Scientist: The target is an RNA-binding protein, or possibly one domain of it: MRDVPIRDEVIRLGQLLKYSGLVDSGTEAKHVLTEGLVQVNGEPESRRGRQLRAGDVVALKGDDEPVRITPCPT

The starting binder is a nanobody: EVQLVESGGGLVQPGGSLRLSCAASGFTLSDYSMSWVRQAPGKGLEWIGRIRVVGYTTYNPSLKSLVTISRDNSKNTLYLQMNSLRAEDTATYYCARGSSRPEYMSYWGQGTTVTVSS

Folding the sequences together gives this model.
Amino acid sequence: MRDVPIRDEVIRLGQLLKYSGLVDSGTEAKHVLTEGLVQVNGEPESRRGRQLRAGDVVALKGDDEPVRITPCPT
Amino acid sequence: EVQLVESGGGLVQPGGSLRLSCAASGFTLSDYSMSWVRQAPGKGLEWIGRIRVVGYTTYNPSLKSLVTISRDNSKNTLYLQMNSLRAEDTATYYCARGSSRPEYMSYWGQGTTVTVSS
Repeated sequence: MRDVPIRDEVIRLGQLLKYSGLVDSGTEAKHVLTEGLVQVNGEPESRRGRQLRAGDVVALKGDDEPVRITPCPT
Repeated sequence: EVQLVESGGGLVQPGGSLRLSCAASGFTLSDYSMSWVRQAPGKGLEWIGRIRVVGYTTYNPSLKSLVTISRDNSKNTLYLQMNSLRAEDTATYYCARGSSRPEYMSYWGQGTTVTVSS
């Protein structure tokens, strides 16, 4: 599990996938979501607009290391 | 026990082509994202690309036109096809289980060495 700090209170799933490095482009983010490879908090999620907050965990099927969203340090 | 064993390296002339293999054991290759990474002598690790569970491939933009990643699930084997090889492609080539950041790869092979020289 690796921590990914976000600057705002909320990040959309498609943005998080790119920002965290789980995918390398918006096209890839769309692809992994469409193929059903993404889980949020252990549940399947296909909506790239799904809003995420600190404490949410995003996993990509086939990747060993989930991402946990953390608050931006101030 | 998870193992990754690369093979197919060797000496090749500039402009040549080479296909590297990575035999996986202890897990089903198609259930995981798999990457190729290389390290030139005296340099850091350079991620080449990956293949995901559903077969979607992504490449380092600087290498995209020169390499192709594929797999044969019946042989539990990952491949790296390299074309138009140059002296700067001389490196040790590794397969790894993981996406794009070498520090987050969970398992590594021992590597196979490719030398591009006249």

With each chain numbered sequentially, not by an antibody scheme, how does it sit?

Colleague: All the structures and binding outcomes here are computed, and none has been measured. In the binder's CDR2 loop, R50 forms salt bridges with target D24 and E28, and R52 with target E28 and D63. Binder V54 rests on target L37, while Y56 and T58 meet the target helix bearing E28 and H31. From CDR1 and CDR3, Y32, S33, R97 and S106 engage the target loop from G62 to D64.

Scientist: Suppose someone swaps in R52T/Y56Q/Y104E. Is that an upgrade for binding?

Colleague: No, a large predicted downgrade. The design has no reliable pose, so its contacts are unknown. Losing binder R52's salt bridges may matter, as may losing the rings that lie against target H31 and R2.

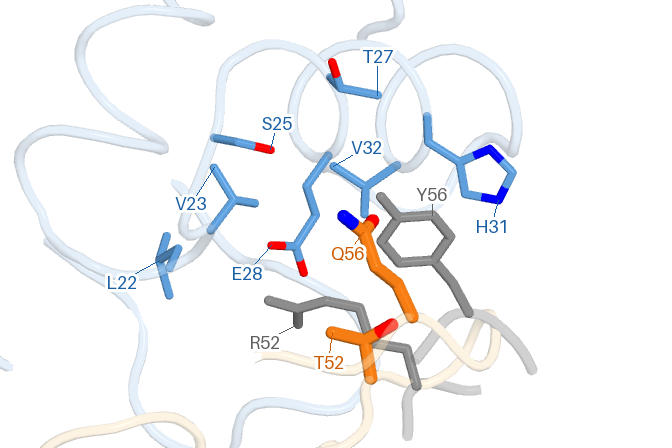
R52T/Y56Q near target E28, H31 and V32, with old side chains gray, new ones orange and target residues blue. Here and below, any dashes link polar atoms that lie close in one sampled model; the description keeps to bonds found in a majority of the models.

Scientist: How would binding shift if the binder took on R52L/V54K/R97E?

Colleague: It would likely weaken sharply, and the binder's placement is uncertain. R97E puts a negative charge where arginine pairs with target D64, so repulsion is plausible, though the other swaps may contribute.

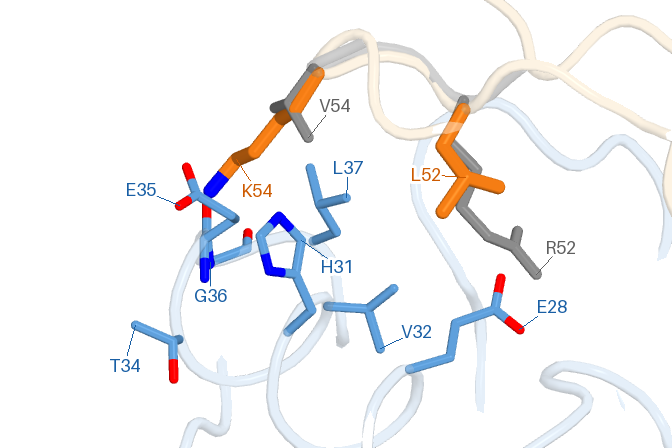
R52L/V54K laid onto the earlier design's pose, near target E28, V32 and L37.

Scientist: Before I put R52F on the order sheet, does it hurt binding?

Colleague: No, it is predicted to help greatly, and this design becomes the running best. Phenylalanine gives up arginine's salt bridges and lies against target E28 and V32. Binder R50 takes over the hydrogen bond to target L22's backbone, letting go of D24. I infer that this partly nonpolar spot suits a ring better than a charge.

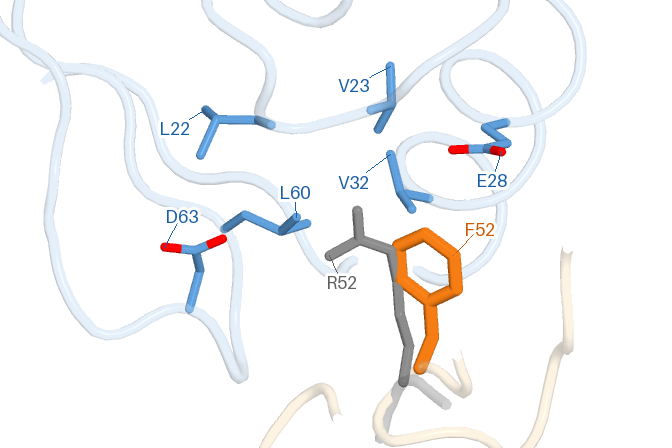
R52F among target L22, E28, V32 and D63.

Scientist: With F52 carried forward, would D31E/S33Y/R50K be an upgrade?

Colleague: No, a steep modelled downgrade. Binder Y33 adds contact with target L60, and position 31 stays peripheral. Binder K50 pairs with target D24 and E28 but lacks arginine's bond to the L22 backbone, while binder V54 leaves target L37. Those losses may outweigh the new contacts.

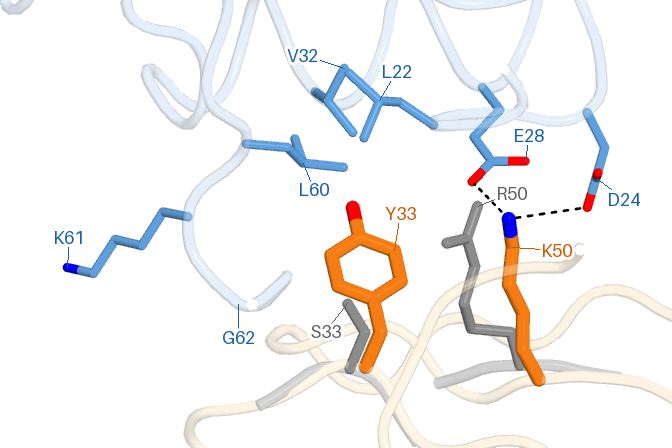
S33Y/R50K with target L22, D24, E28, L60 and G62.

Scientist: How would binding shift with Y32W/R50G/R101H?

Colleague: It would likely weaken a great deal, and no dependable pose emerges. In the running best, binder R50 and R101 hydrogen-bond to the target backbone at L22, K18 and Y19. Glycine has no side chain and histidine has less reach, so those anchors may be lost.

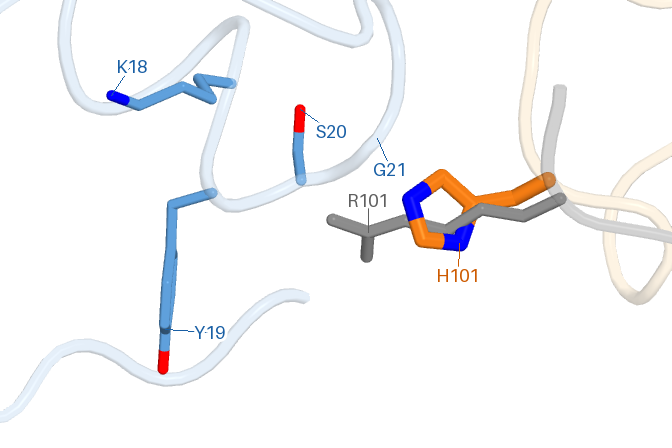
R101H beside target K18, Y19 and G21.

Scientist: Does V54W/Y56H/R101E hurt binding?

Colleague: Yes, predicted binding suffers badly. Binder W54 spreads over target H31, V32, L37 and L60, and H56 bonds to target E28. But binder F52 loses target V32, and E101 lacks arginine's backbone bonds. Crowding by tryptophan and glutamate's inability to donate those bonds are both possible causes.

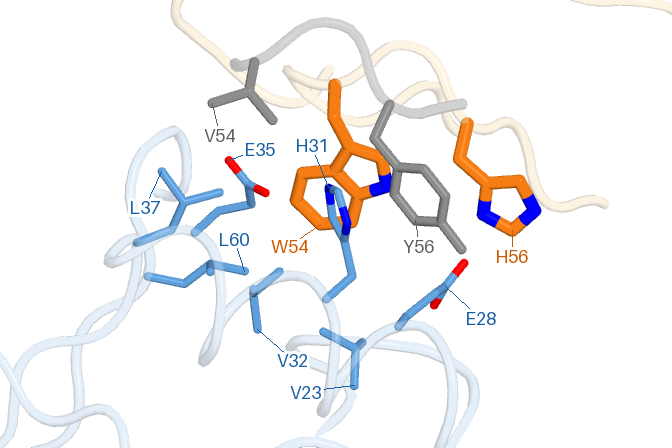
V54W/Y56H with target E28, H31, V32, L37 and L60.

Scientist: Suppose someone swaps in Y32K/S33N/T58S. An upgrade?

Colleague: Yes, a predicted upgrade, and the new running best. Binder K32 forms a salt bridge with target D64, where tyrosine simply rests. Binder N33 keeps the main-chain bond to target G62 and adds bonds to D63 and the K61 backbone, a polar setting that suits an amide. Binder S58 holds target E28 as threonine does. Binder S99 and S100 also gain bonds to the target backbone, though no one swap can be credited.

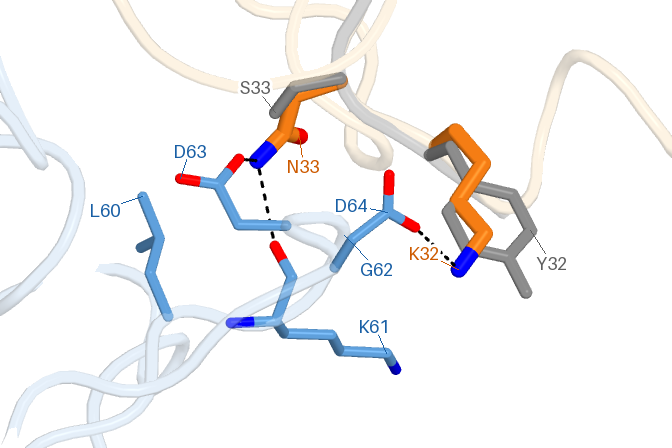
Y32K/S33N along target K61, G62, D63 and D64.

Scientist: From that design, how would N33S/Y56L/E103G shift binding?

Colleague: It would probably weaken greatly. Binder S33 loses the bond to target K61's backbone, and S99 and S100 lose their added bonds. Binder L56 still meets target H31, and position 103 has no lasting contact either way. The thinner hydrogen-bond network may be responsible.

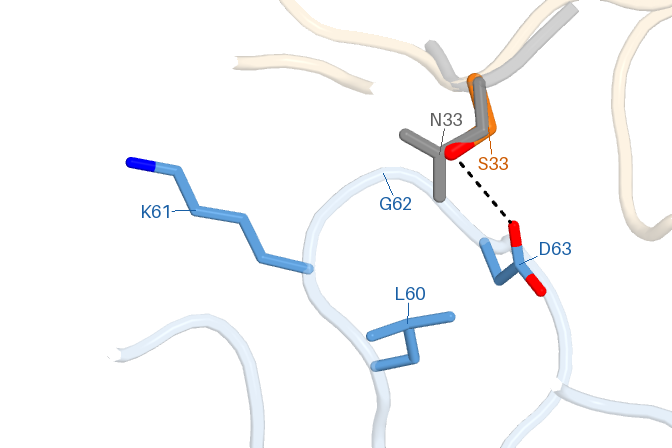
N33S beside target K61, G62 and D63.

Scientist: Before I order F52Y/Y56L/Y104N, does it hurt?

Colleague: Yes, binding is expected to suffer. Each swapped residue keeps its partners, and binder Y52 also reaches target L60. The losses lie elsewhere, including binder R50's salt bridge to target E28 and S99's bond to target G21, so the local contacts don't explain the result.

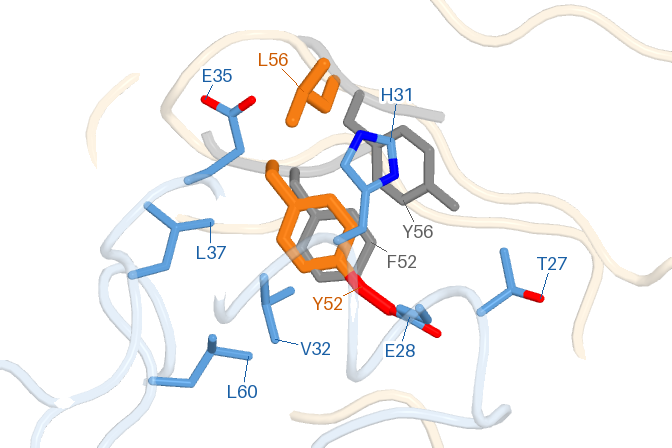
F52Y/Y56L near target E28, H31, V32 and L60.

Scientist: Would F52Y/S100R/Y107F be an upgrade?

Colleague: No, more of a wash in the predictions, so the running best stands. Binder R100 trades serine's bonds to the target backbone for salt bridges with D24 and E28, while binder R50 loses its links to target L22 and E28. These changes may cancel. Binder Y52 exchanges target E28 for L37, and position 107 only grazes the target.

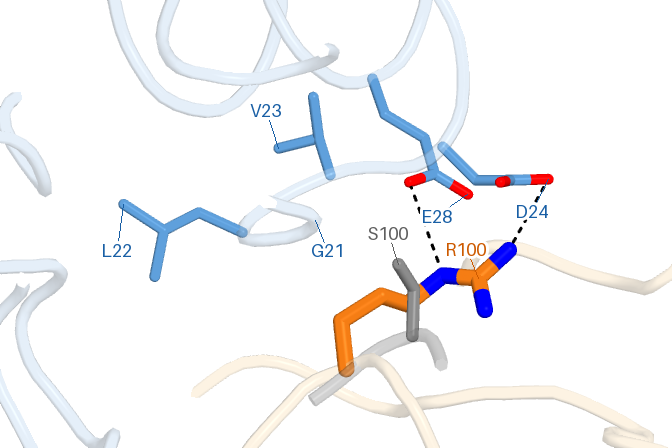
S100R with target G21, V23, D24 and E28.

Scientist: How would binding shift with Y104L alone?

Colleague: It would probably not shift, and the swap isn't kept. Leucine leans on target R2 as tyrosine does, though binder S99 loses a hydrogen bond. The ring seems dispensable here.

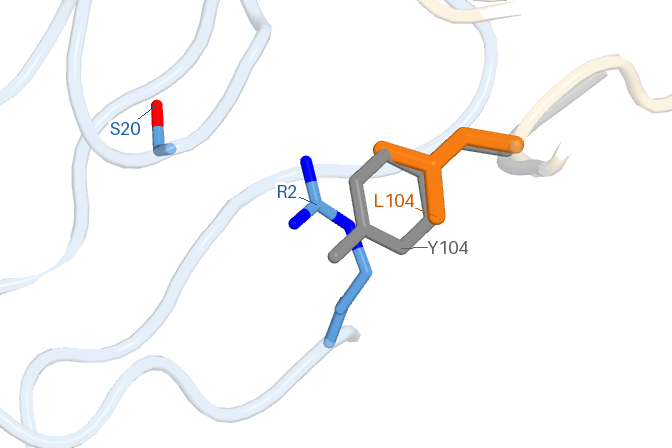
Y104L near target R2 and S20.

Scientist: Does K32Y/V54T/Y56F hurt binding?

Colleague: No, it is predicted to help, making this the running best. Threonine is about valine's size but carries a hydroxyl: binder T54 keeps target L37, touches E35 and hydrogen-bonds to H31. Binder F56 stays on that histidine, and F52 joins it. Restoring binder Y32 gives up the salt bridge to target D64, so the fuller fit against the helix may more than compensate.

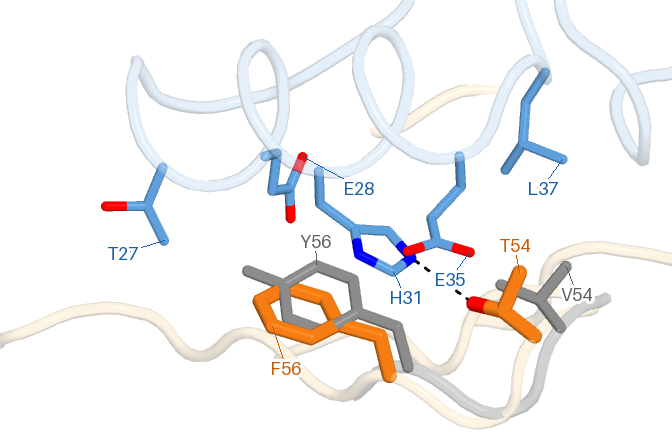
V54T/Y56F around target H31, E35 and L37.

Scientist: Suppose that design takes on R97K. Is that an upgrade?

Colleague: No, a large computed downgrade. Lysine still pairs with target D64, so that contact doesn't explain it. Elsewhere, binder R50, F52 and S100 lose contacts with target D63, H31 and D24, respectively. Arginine's broader charged tip may help set the whole binder's position.

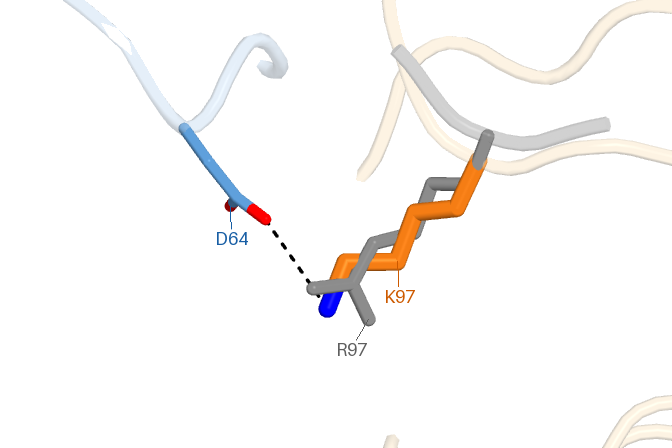
R97K beside target D64.

Scientist: How would binding respond to D31A/N33Q/R50N?

Colleague: It would likely weaken. Binder Q33, longer than asparagine, keeps only the main-chain bond to target G62. Binder N50 loses arginine's bond to target L22 and its salt bridge with D63. Position 31 remains marginal, so the other swaps are the likelier causes.

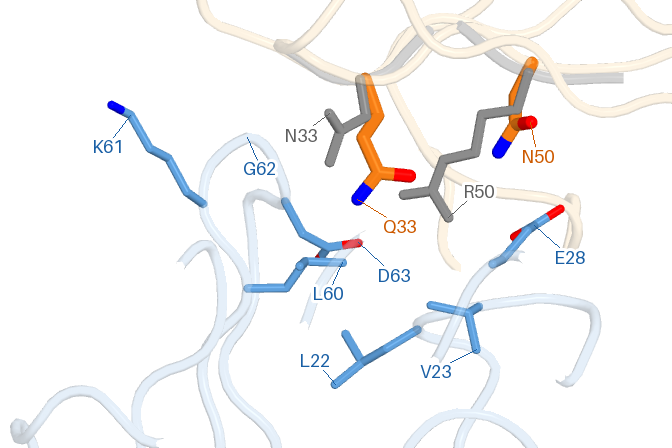
N33Q/R50N with target L22, E28, G62 and D63.

Scientist: Before F52T goes on the order sheet, does it hurt?

Colleague: Yes, modelled binding suffers severely. Phenylalanine covers target E28, H31 and V32, whereas threonine merely brushes the first two. Binder S58 also loses target E28. A small side chain apparently leaves this spot underfilled.

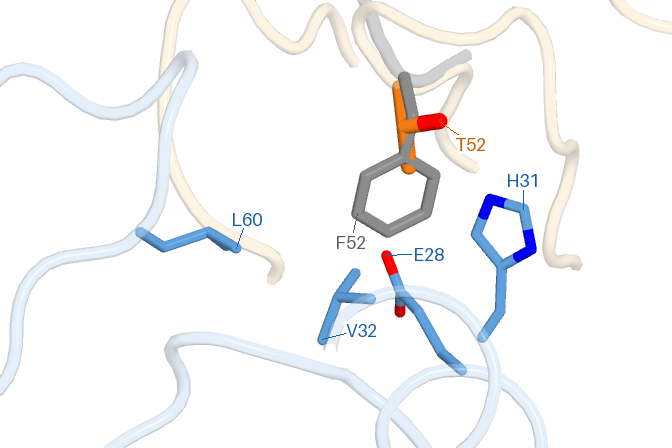
F52T facing target E28, H31 and V32.

Scientist: Would swapping in F56N/R97K/R101W be an upgrade?

Colleague: No, a major predicted downgrade. Binder N56 and K97 keep their partners, but W101 lies on target G21 without arginine's bonds to the K18 and Y19 backbone. Binder R50 loses its anchors too. Since R97K is very costly alone, the other swaps' share is unclear.

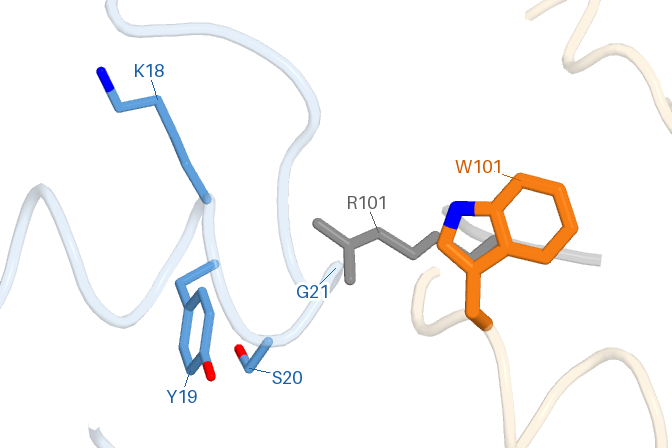
R101W near target K18, Y19 and G21.

Scientist: How would binding shift if the binder took on S58K?

Colleague: It would probably weaken. Lysine lies along target T27 and E28, losing serine's hydrogen bond to E28 without forming a salt bridge. A short hydroxyl side chain seems better placed to meet that carboxylate.

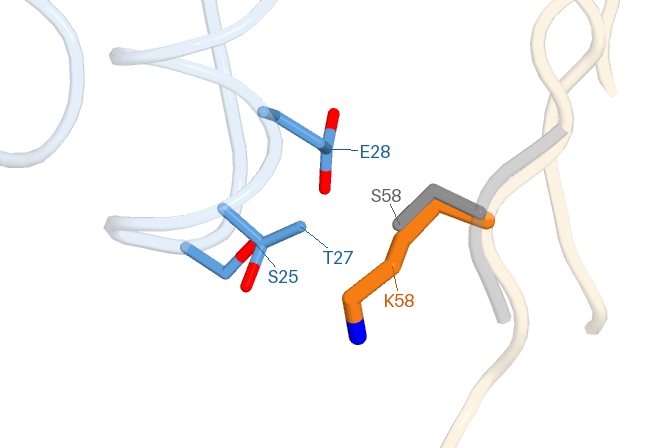
S58K beside target T27 and E28.

Scientist: Does F52M/F56S/R97L hurt binding?

Colleague: Yes, heavily, by prediction. Binder M52 touches target L60 in place of the helix, and L97 cannot pair with target D64. Binder S56 bonds to target H31, but T54 loses its hold there. Both the lost rings and the lost charge could contribute.

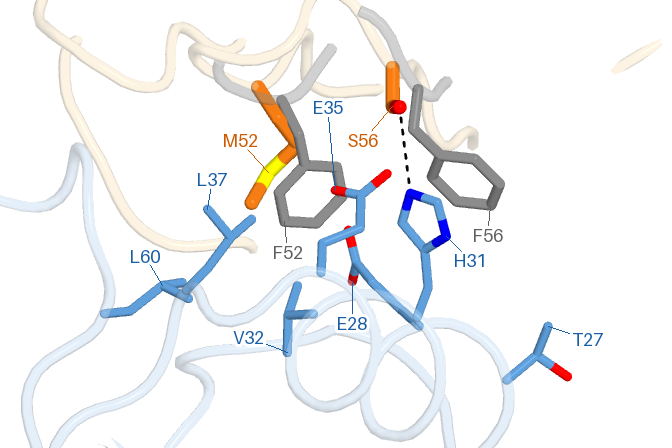
F52M/F56S with target E28, H31, V32 and L60.

Scientist: Which design comes out best overall?

Colleague: The one carrying S33N/R52F/V54T/Y56F/T58S, predicted to bind far better than the start: EVQLVESGGGLVQPGGSLRLSCAASGFTLSDYNMSWVRQAPGKGLEWIGRIFVTGFTSYNPSLKSLVTISRDNSKNTLYLQMNSLRAEDTATYYCARGSSRPEYMSYWGQGTTVTVSS

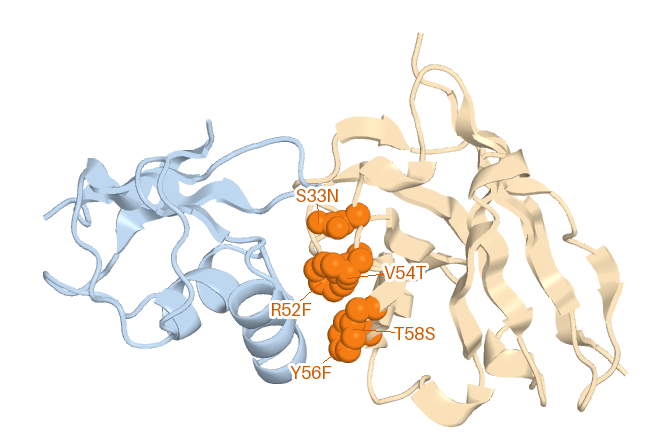
The whole final complex, with the target pale blue, the binder pale orange and side chains that differ from the start as orange spheres.

Scientist: So what does this target want from a binder?

Colleague: Most clearly, the predictions favor an aromatic ring at binder position 52, against target E28, H31 and V32. Phenylalanine far outperforms arginine and threonine in single swaps, while tyrosine appears only in combinations that tie or lose. Nearby, they favor binder T54 and F56 around target H31, on evidence from grouped swaps, and a short hydroxyl side chain at binder 58 for target E28.

Around that patch, they favor well-placed polar groups. Binder R97 pairs with target D64, R50 links target L22 and D63, and N33, S100 and R101 bond to exposed target backbone. Of these, only R97 is isolated by a single swap. Binder position 104 tolerates leucine.

The predictions argue against shrinking binder F52, lengthening S58 to lysine, or replacing R50, R97 or R101. The site is rich in acidic residues, but extra salt bridges are no guarantee of better predicted binding: a side chain's shape and reach appear to matter as much as its charge.